User: A cysteine sits in a loop beside a proline, just ahead of a helix bearing leucines and basic side chains, on the thiol:disulfide interchange protein DsbD from Pseudomonadota. What does a nanobody need to bind there?

Target: MALHVLDVKGLKCPLPILRAKKALAALEGGEELEVLATDAGAPDDFAAFCRQTGHVLVLSEEADGVFRLVLRHK

Starting nanobody: QWQLVESGGGLVQAGGSLRLSCTASGFTWADGWAGWYRQTAGNEREWVAFIIDPGGNFYADSVKGRFTISRDNAKNTVYLQMNSLKPEDTAVYYCAAFDDDTFELSWGQGTPVTVSS

Here is the predicted structure of the unmutated complex.
Amino acid sequence: MALHVLDVKGLKCPLPILRAKKALAALEGGEELEVLATDAGAPDDFAAFCRQTGHVLVLSEEADGVFRLVLRHK
Amino acid sequence: QWQLVESGGGLVQAGGSLRLSCTASGFTWADGWAGWYRQTAGNEREWVAFIIDPGGNFYADSVKGRFTISRDNAKNTVYLQMNSLKPEDTAVYYCAAFDDDTFELSWGQGTPVTVSS
């Protein structure tokens, strides 16, 4: 399975989620999207997005103000 | 060319309700996304609520249970029903749409809401 990377550093809500929604639409089930974000609300936003869409938030971590969020397509 | 026009703002006492409307012209809401933001003086614009399809309706913690976002596709209009208003909700409220081709947000002119104690 391929890991795809989406760089949304510097973008604020809702742009990271909208970009991720578009990127996930191009993926097949089980493929993963790595999202790099700096918006402070991103971890909570992506958790809520995954809960409501059925995608899986497999990783959420932060280092030096950058959130690394890995989403698995349902 | 497309435009967003907000309406429904005004002065209301704490505990009251207002319904904001945002009518789009020249486009249809892309990817089912529409949202509301607000801005208080001296602060950055903050997210309040949005609809995304698929994905559901989303609300900032400060407004959950009090605000409801909805839309009427026949009128190309998005609504924000604001109940149990608090003085903290005083702000200029902006409607936003997402342009899926340019990946940019577009904003209306804003509609001021004042909630008095």

Model: The structures and binding effects here are all predicted, with no nanobody made or tested. Each design mutates the best one so far, the incumbent, beginning with a nanobody that the model cannot place reliably on the target. Numbering runs sequentially along each chain and follows no antibody scheme. Residues belong to the nanobody unless marked as the target's.

User: What does D53Q/G56P/F103Y do?

Model: Computed binding is about the same, so the starting design stays. Two mutations alter the CDR2 loop and one adds a hydroxyl to a CDR3 ring, but neither design settles into a pose whose contacts can be trusted.

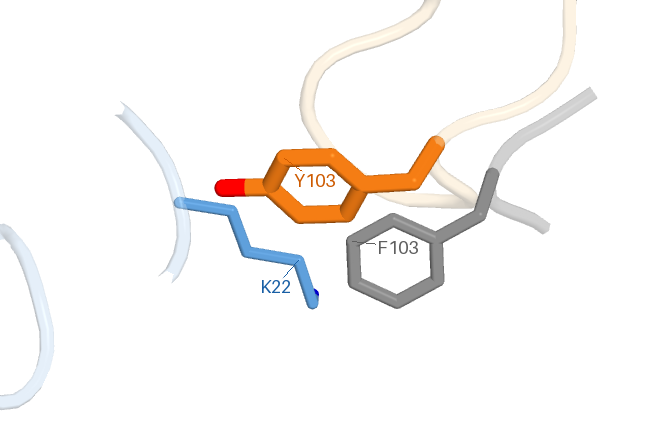
F103Y near target K22, with the old binder laid onto the new pose, the old side chain gray, the new one orange and the target blue. Here and below, any dashes link polar atoms that lie close in one sampled model; some don't hold up in repeat predictions, and the text doesn't count them.

User: And F103I alone?

Model: It is predicted to be harmless but no help, and is not kept. With a branched aliphatic side chain replacing the CDR3 ring, the nanobody's placement remains uncertain.

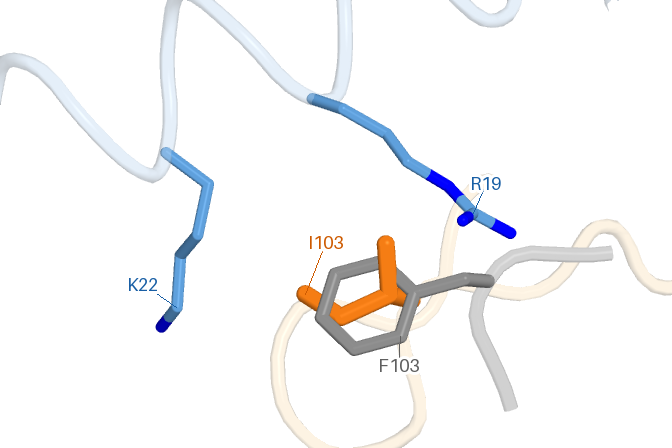
F103I beside target R19 and K22.

User: What about W33A, in CDR1?

Model: Computed binding goes up sharply, and this design becomes the incumbent. A definite pose appears, with A33 resting against target P14 and L18. The likely reason is that tryptophan is too bulky here, and removing its rings lets the surrounding loops reach this nonpolar patch.

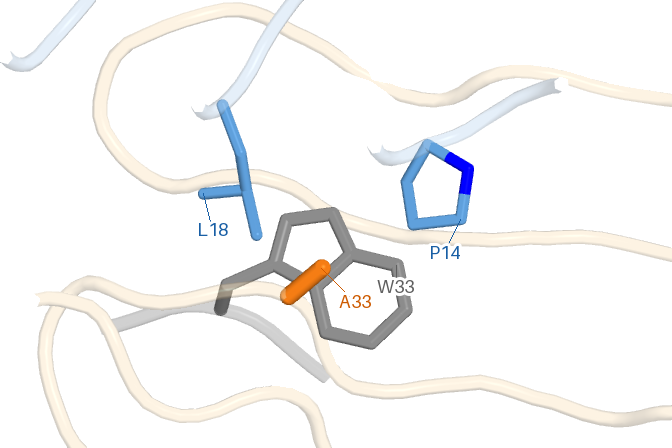
W33A with target P14 and L18.

User: With A33 in place, how does P54T/G56L/F103L fare?

Model: It is inferior by the score and is dropped. In CDR2, P54 lies against target K21, whereas T54 has no lasting contact. L56 reaches target F49 and Q52, where glycine only grazes the latter. L103 keeps target R19 and K22 and adds a backbone hydrogen bond to that arginine, but loses target L18.

The pose also shifts. F50 and I52 meet target L18, and I52 meets target K21, while A33 and F98 leave target P14 and D53 loses its backbone hydrogen bond to target K21. The new contacts apparently do not repay the lost ones.

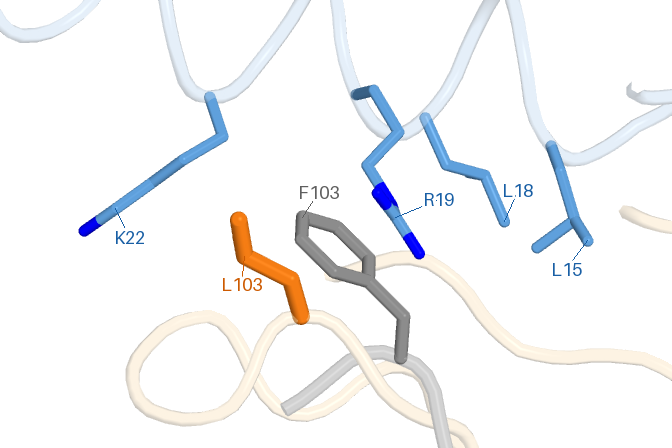
F103L among target L15, L18, R19 and K22.

User: What happens with G55K/F98Y/F103R?

Model: Predicted binding is far weaker, and the incumbent stands. There, G55 skims target A48, F49, Q52 and T53, F98 covers target P14, L15 and L18, and F103 lies along target L18, R19 and K22. The mutant has no dependable pose. Lysine may crowd the space at 55, and R103 may be repelled by the basic helix, but the effects cannot be separated.

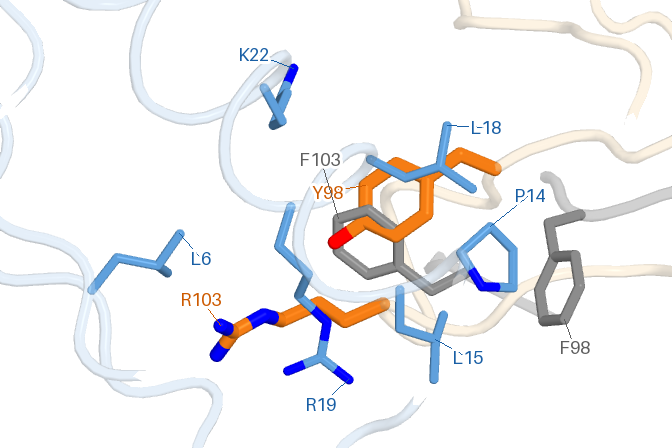
F98Y/F103R with target P14, L15, L18, R19 and K22.

User: And G55R/F58L/D100E?

Model: This design is much less likely to bind, by the model, and is discarded. In the incumbent, F58 of CDR2 sits against target I17 and D45, and D100 of CDR3 brushes target L18, K21 and K22. After mutation the placement is again uncertain. Both designs that lose the pose put a long, positive side chain at 55, which suggests, without isolating it, that the position suits glycine better.

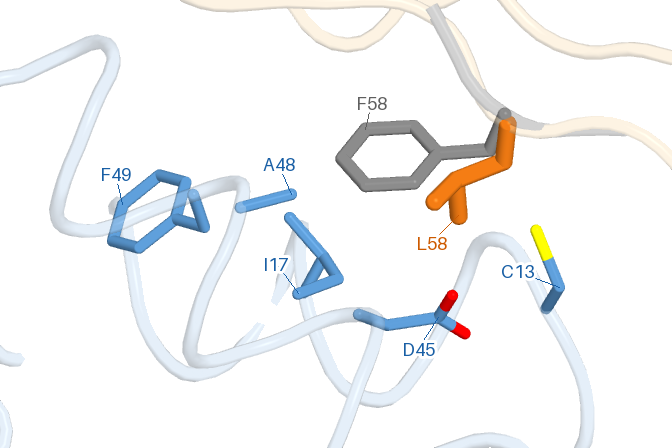
F58L, with the variant laid onto the earlier pose, near target C13, I17, D45 and F49.

User: What comes of A33D/F98W?

Model: The pair is predicted to be helpful, and both mutations carry forward. D33 keeps the contact with target L18, gives up target P14 and forms a salt bridge with target K21. W98 holds target L15 and L18 while trading target P14 for R19. Framework residue W47 now covers target P14, and F50 and I52 close on target L18 as F103 leaves it. A short acid beside a lysine and a broad ring over leucines both make chemical sense, though neither can take the credit alone.

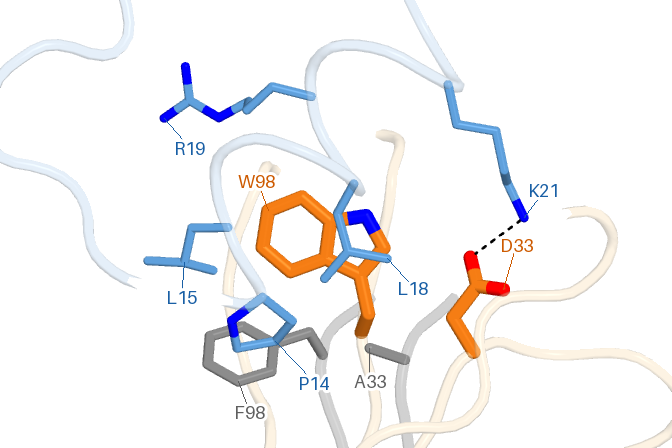
A33D/F98W with target P14, L15, L18, R19 and K21.

User: How does D53S/G56D/D101E compare with that?

Model: Computed binding goes down steeply, so nothing is kept. S53 loses the backbone hydrogen bond that D53 makes to target K21, and D56 presses on target Q52, which glycine hardly reaches. In CDR3, D101 forms a salt bridge with target K22, but E101 finds no stable partner. Preserving a charge does not guarantee preserving its geometry.

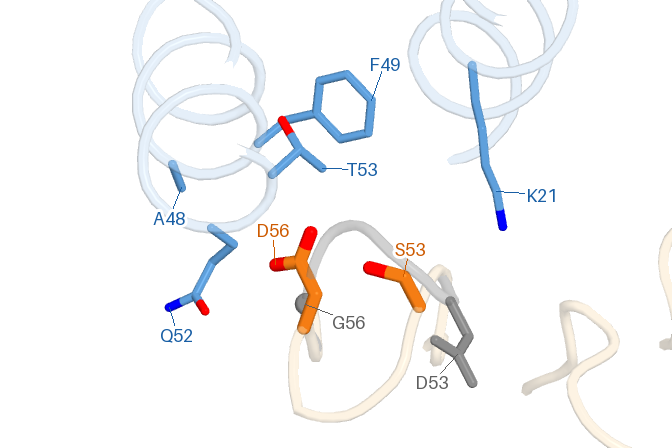
D53S/G56D with target K21, F49, Q52 and T53.

User: What does G56L do by itself?

Model: It is predicted to be harmful, and glycine stays. Leucine turns a glancing contact with target Q52 into packing on target F49 and Q52. Its neighbor F58, however, leaves target F49 and meets target C13, so the added side chain may be displacing a more useful aromatic contact.

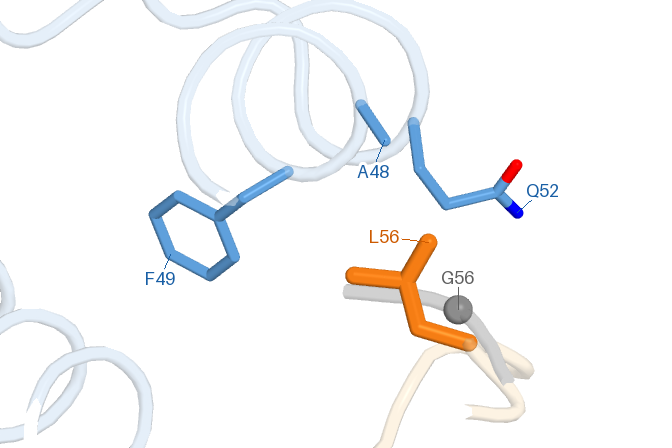
G56L beside target A48, F49 and Q52.

User: And D53T/F58W/L105I?

Model: That design is far inferior by the score and is set aside. T53 retains the backbone hydrogen bond to target K21. W58 stays on target D45 but exchanges target F49 for A48. Position 105, in CDR3, has no persistent contact with either side chain. Elsewhere, W98 loses target R19 and D100 loses target K22, so the cost may be spread over both loops.

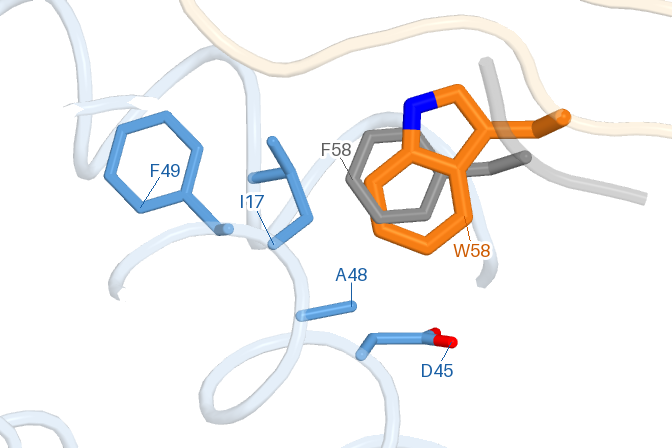
F58W with target I17, D45, A48 and F49.

User: What about D53R/P54V/D100E?

Model: Predicted binding is weaker, leaving the incumbent in place. R53 keeps the backbone bond to target K21, and E100 still lies against target K22. P54 rests on target T53, whereas V54 only skims target Q52 and T53. Looser packing, the loss of proline's rigidity or a positive charge near the target's lysines could each contribute.

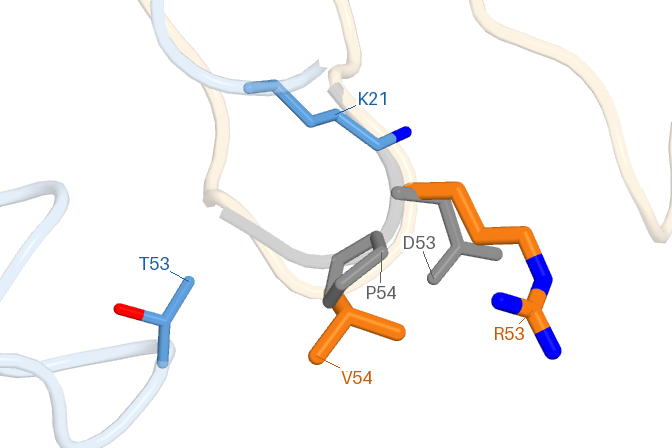
D53R/P54V near target K21 and T53.

User: How does W98D/D100Y/F103W turn out?

Model: It is less likely to bind, by the model, and is not adopted. D98 keeps target L18 and gains a salt bridge to target K22, but abandons target L15 and R19. Y100 still touches target K22, and W103 target R19 and K22. Meanwhile D101 loses its own bridge to that lysine and F58 leaves target F49. One ion pair seems merely to replace another, at a cost in nonpolar packing.

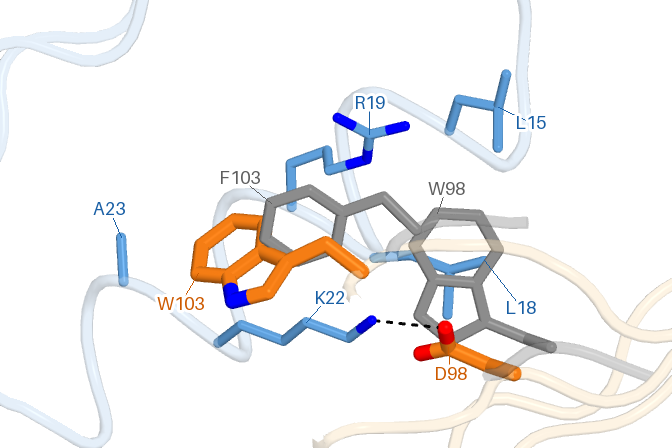
W98D/F103W with target L15, L18, R19 and K22.

User: And L105I on its own?

Model: Computed binding goes down, so leucine remains. Neither side chain touches the target consistently, which points to an indirect effect. W47 loses target P14, F50 moves from target L18 to C13, W98 moves from target L15 to P14, and D100 gains a backbone hydrogen bond to target K22. Poorer coverage of the two target leucines may be the cost.

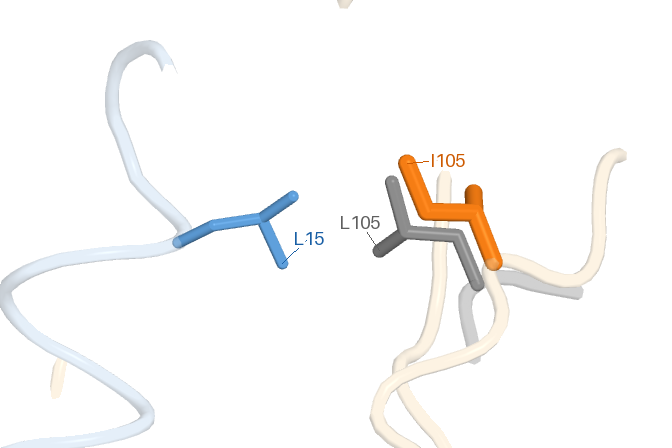
L105I near target L15.

User: What is the effect of G56K/F103L?

Model: The combination is predicted to be harmful and is dropped. K56 gains packing and a backbone hydrogen bond with target Q52, but L103 scarcely reaches target R19 and K22, where phenylalanine lies against both. F58 also comes off target F49, and the bridge from D101 to target K22 breaks. Those losses appear to outweigh the gain.

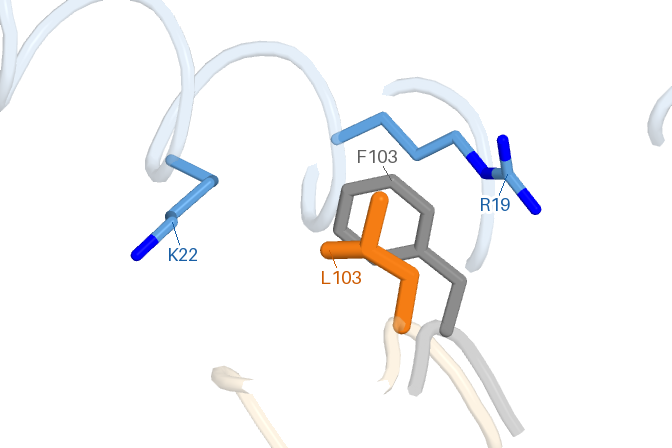
F103L beside target R19 and K22.

User: What does D100W give?

Model: Weaker predicted binding, so aspartate is retained. Tryptophan spans target K21 and K22, where D100 packs only on the latter. Yet D101 loses its salt bridge to target K22 and F103 loses target R19. The large ring probably disturbs its neighbors, and it also removes a negative charge beside a basic surface.

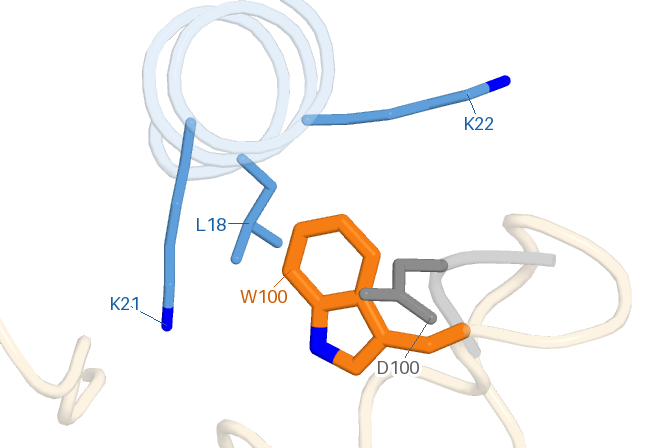
D100W with target L18, K21 and K22.

User: And F50L/F103W?

Model: By the score it is inferior, and the incumbent holds. L50, in CDR2, touches target P14 and L18 just as F50 does, while W103 adds target L18 to R19 and K22. Around them, I52 moves from target I17 and L18 to F49, P54 leaves target T53, F58 gains target I17 and W98 gains target P14. The rearranged CDR2 may fit less well, but either mutation could be responsible.

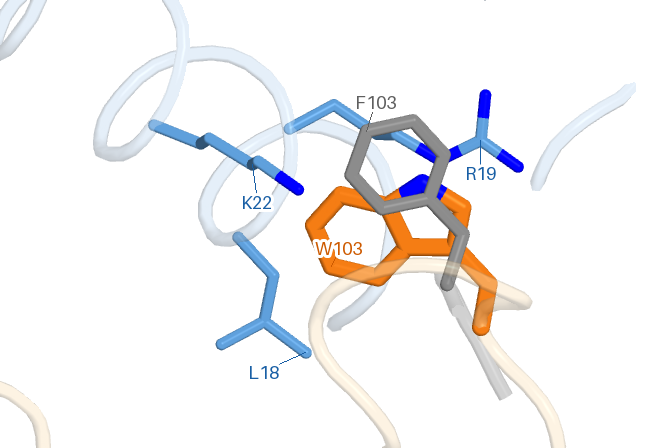
F103W with target L18, R19 and K22.

User: How about D33E/I52V/P54N?

Model: Computed binding goes down a long way, and the design is rejected. E33 keeps target L18 and the salt bridge to target K21, and V52 keeps target I17 and L18. N54 only brushes target Q52 and T53, where proline sits against the threonine. Such modest contact changes do not explain so large a drop.

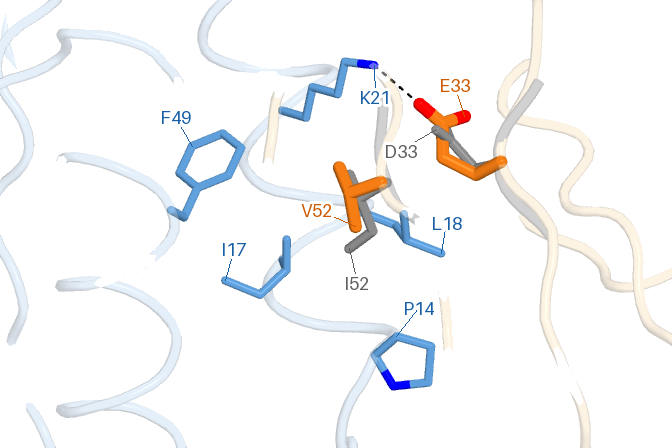
D33E/I52V with target P14, I17, L18 and K21.

User: What happens with D31I/W98Y/L105F?

Model: Predicted binding is stronger, and all three mutations enter the incumbent. Position 31, in CDR1, makes no lasting contact before or after. Y98 keeps target L18 but releases target L15 and R19, while F105 reaches target L15 and L18, which L105 does not. Two rings plausibly share the leucine patch better than one tryptophan covers it, although no mutation is isolated here.

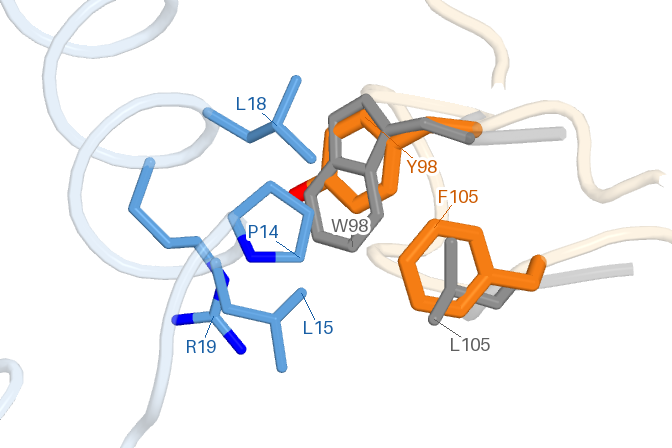
W98Y/L105F with target P14, L15, L18 and R19.

User: And G56R/F103P on that background?

Model: The design is far less likely to bind, by the model, and is not kept. R56 replaces a faint touch on target Q52 with a salt bridge to target D45 and packing on target A48. P103 hardly reaches target R19, on which F103 rests, although Y98 gains a hydrogen bond to it. At target K22, D100 swaps packing for a backbone hydrogen bond and D101 loses its salt bridge. Proline may distort CDR3, but the arginine could share the blame.

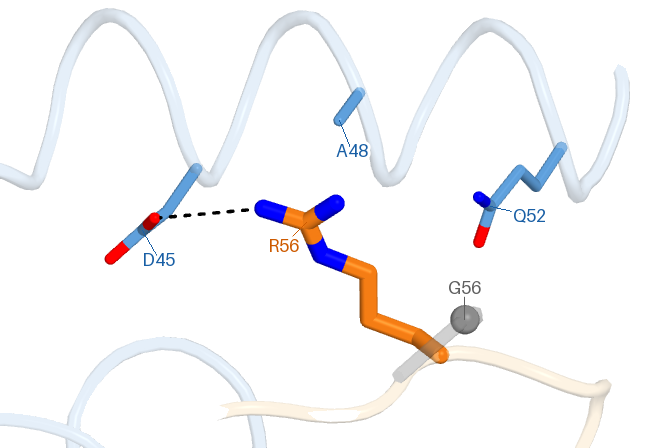
G56R with target D45, A48 and Q52.

User: Which design is best overall?

Model: The one carrying D31I/W33D/F98Y/L105F relative to the start. Its predicted binding is far stronger than the starting nanobody's, and its interface is modelled with moderate confidence.

Final nanobody: QWQLVESGGGLVQAGGSLRLSCTASGFTWAIGDAGWYRQTAGNEREWVAFIIDPGGNFYADSVKGRFTISRDNAKNTVYLQMNSLKPEDTAVYYCAAYDDDTFEFSWGQGTPVTVSS

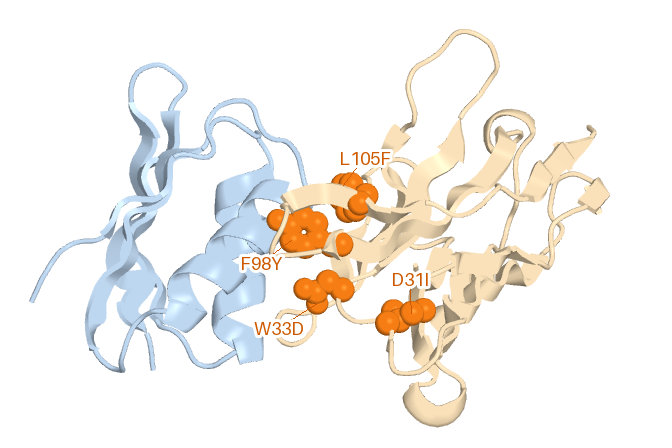
The whole final complex, with the target pale blue, the binder pale orange and the side chains that differ from the start as orange spheres.

User: So what does this target want from a binder?

Model: The predictions favor nonpolar cover centered on target L18, with acids beside the neighboring lysines. F50, I52, Y98 and F105 surround that leucine, W47 covers target C13 and P14, and F105 also reaches target L15. Position 33 does best with a short side chain, and replacing its tryptophan is the clearest single gain. Aspartates at 33 and 101 pair with target K21 and K22, supported by D100 and the backbone bond from D53. At the edges, the favored design keeps P54 on target T53, F58 on target D45 and F49, and F103 on target R19.

The predictions argue against tryptophan at 100, leucine at 56 and isoleucine at 105. Less directly, they favor keeping glycine at both 55 and 56 and not lengthening the interface aspartates to glutamate. Every design that loses the bridge from D101 to target K22 has weaker predicted binding, so a new contact should be weighed against the ones it displaces.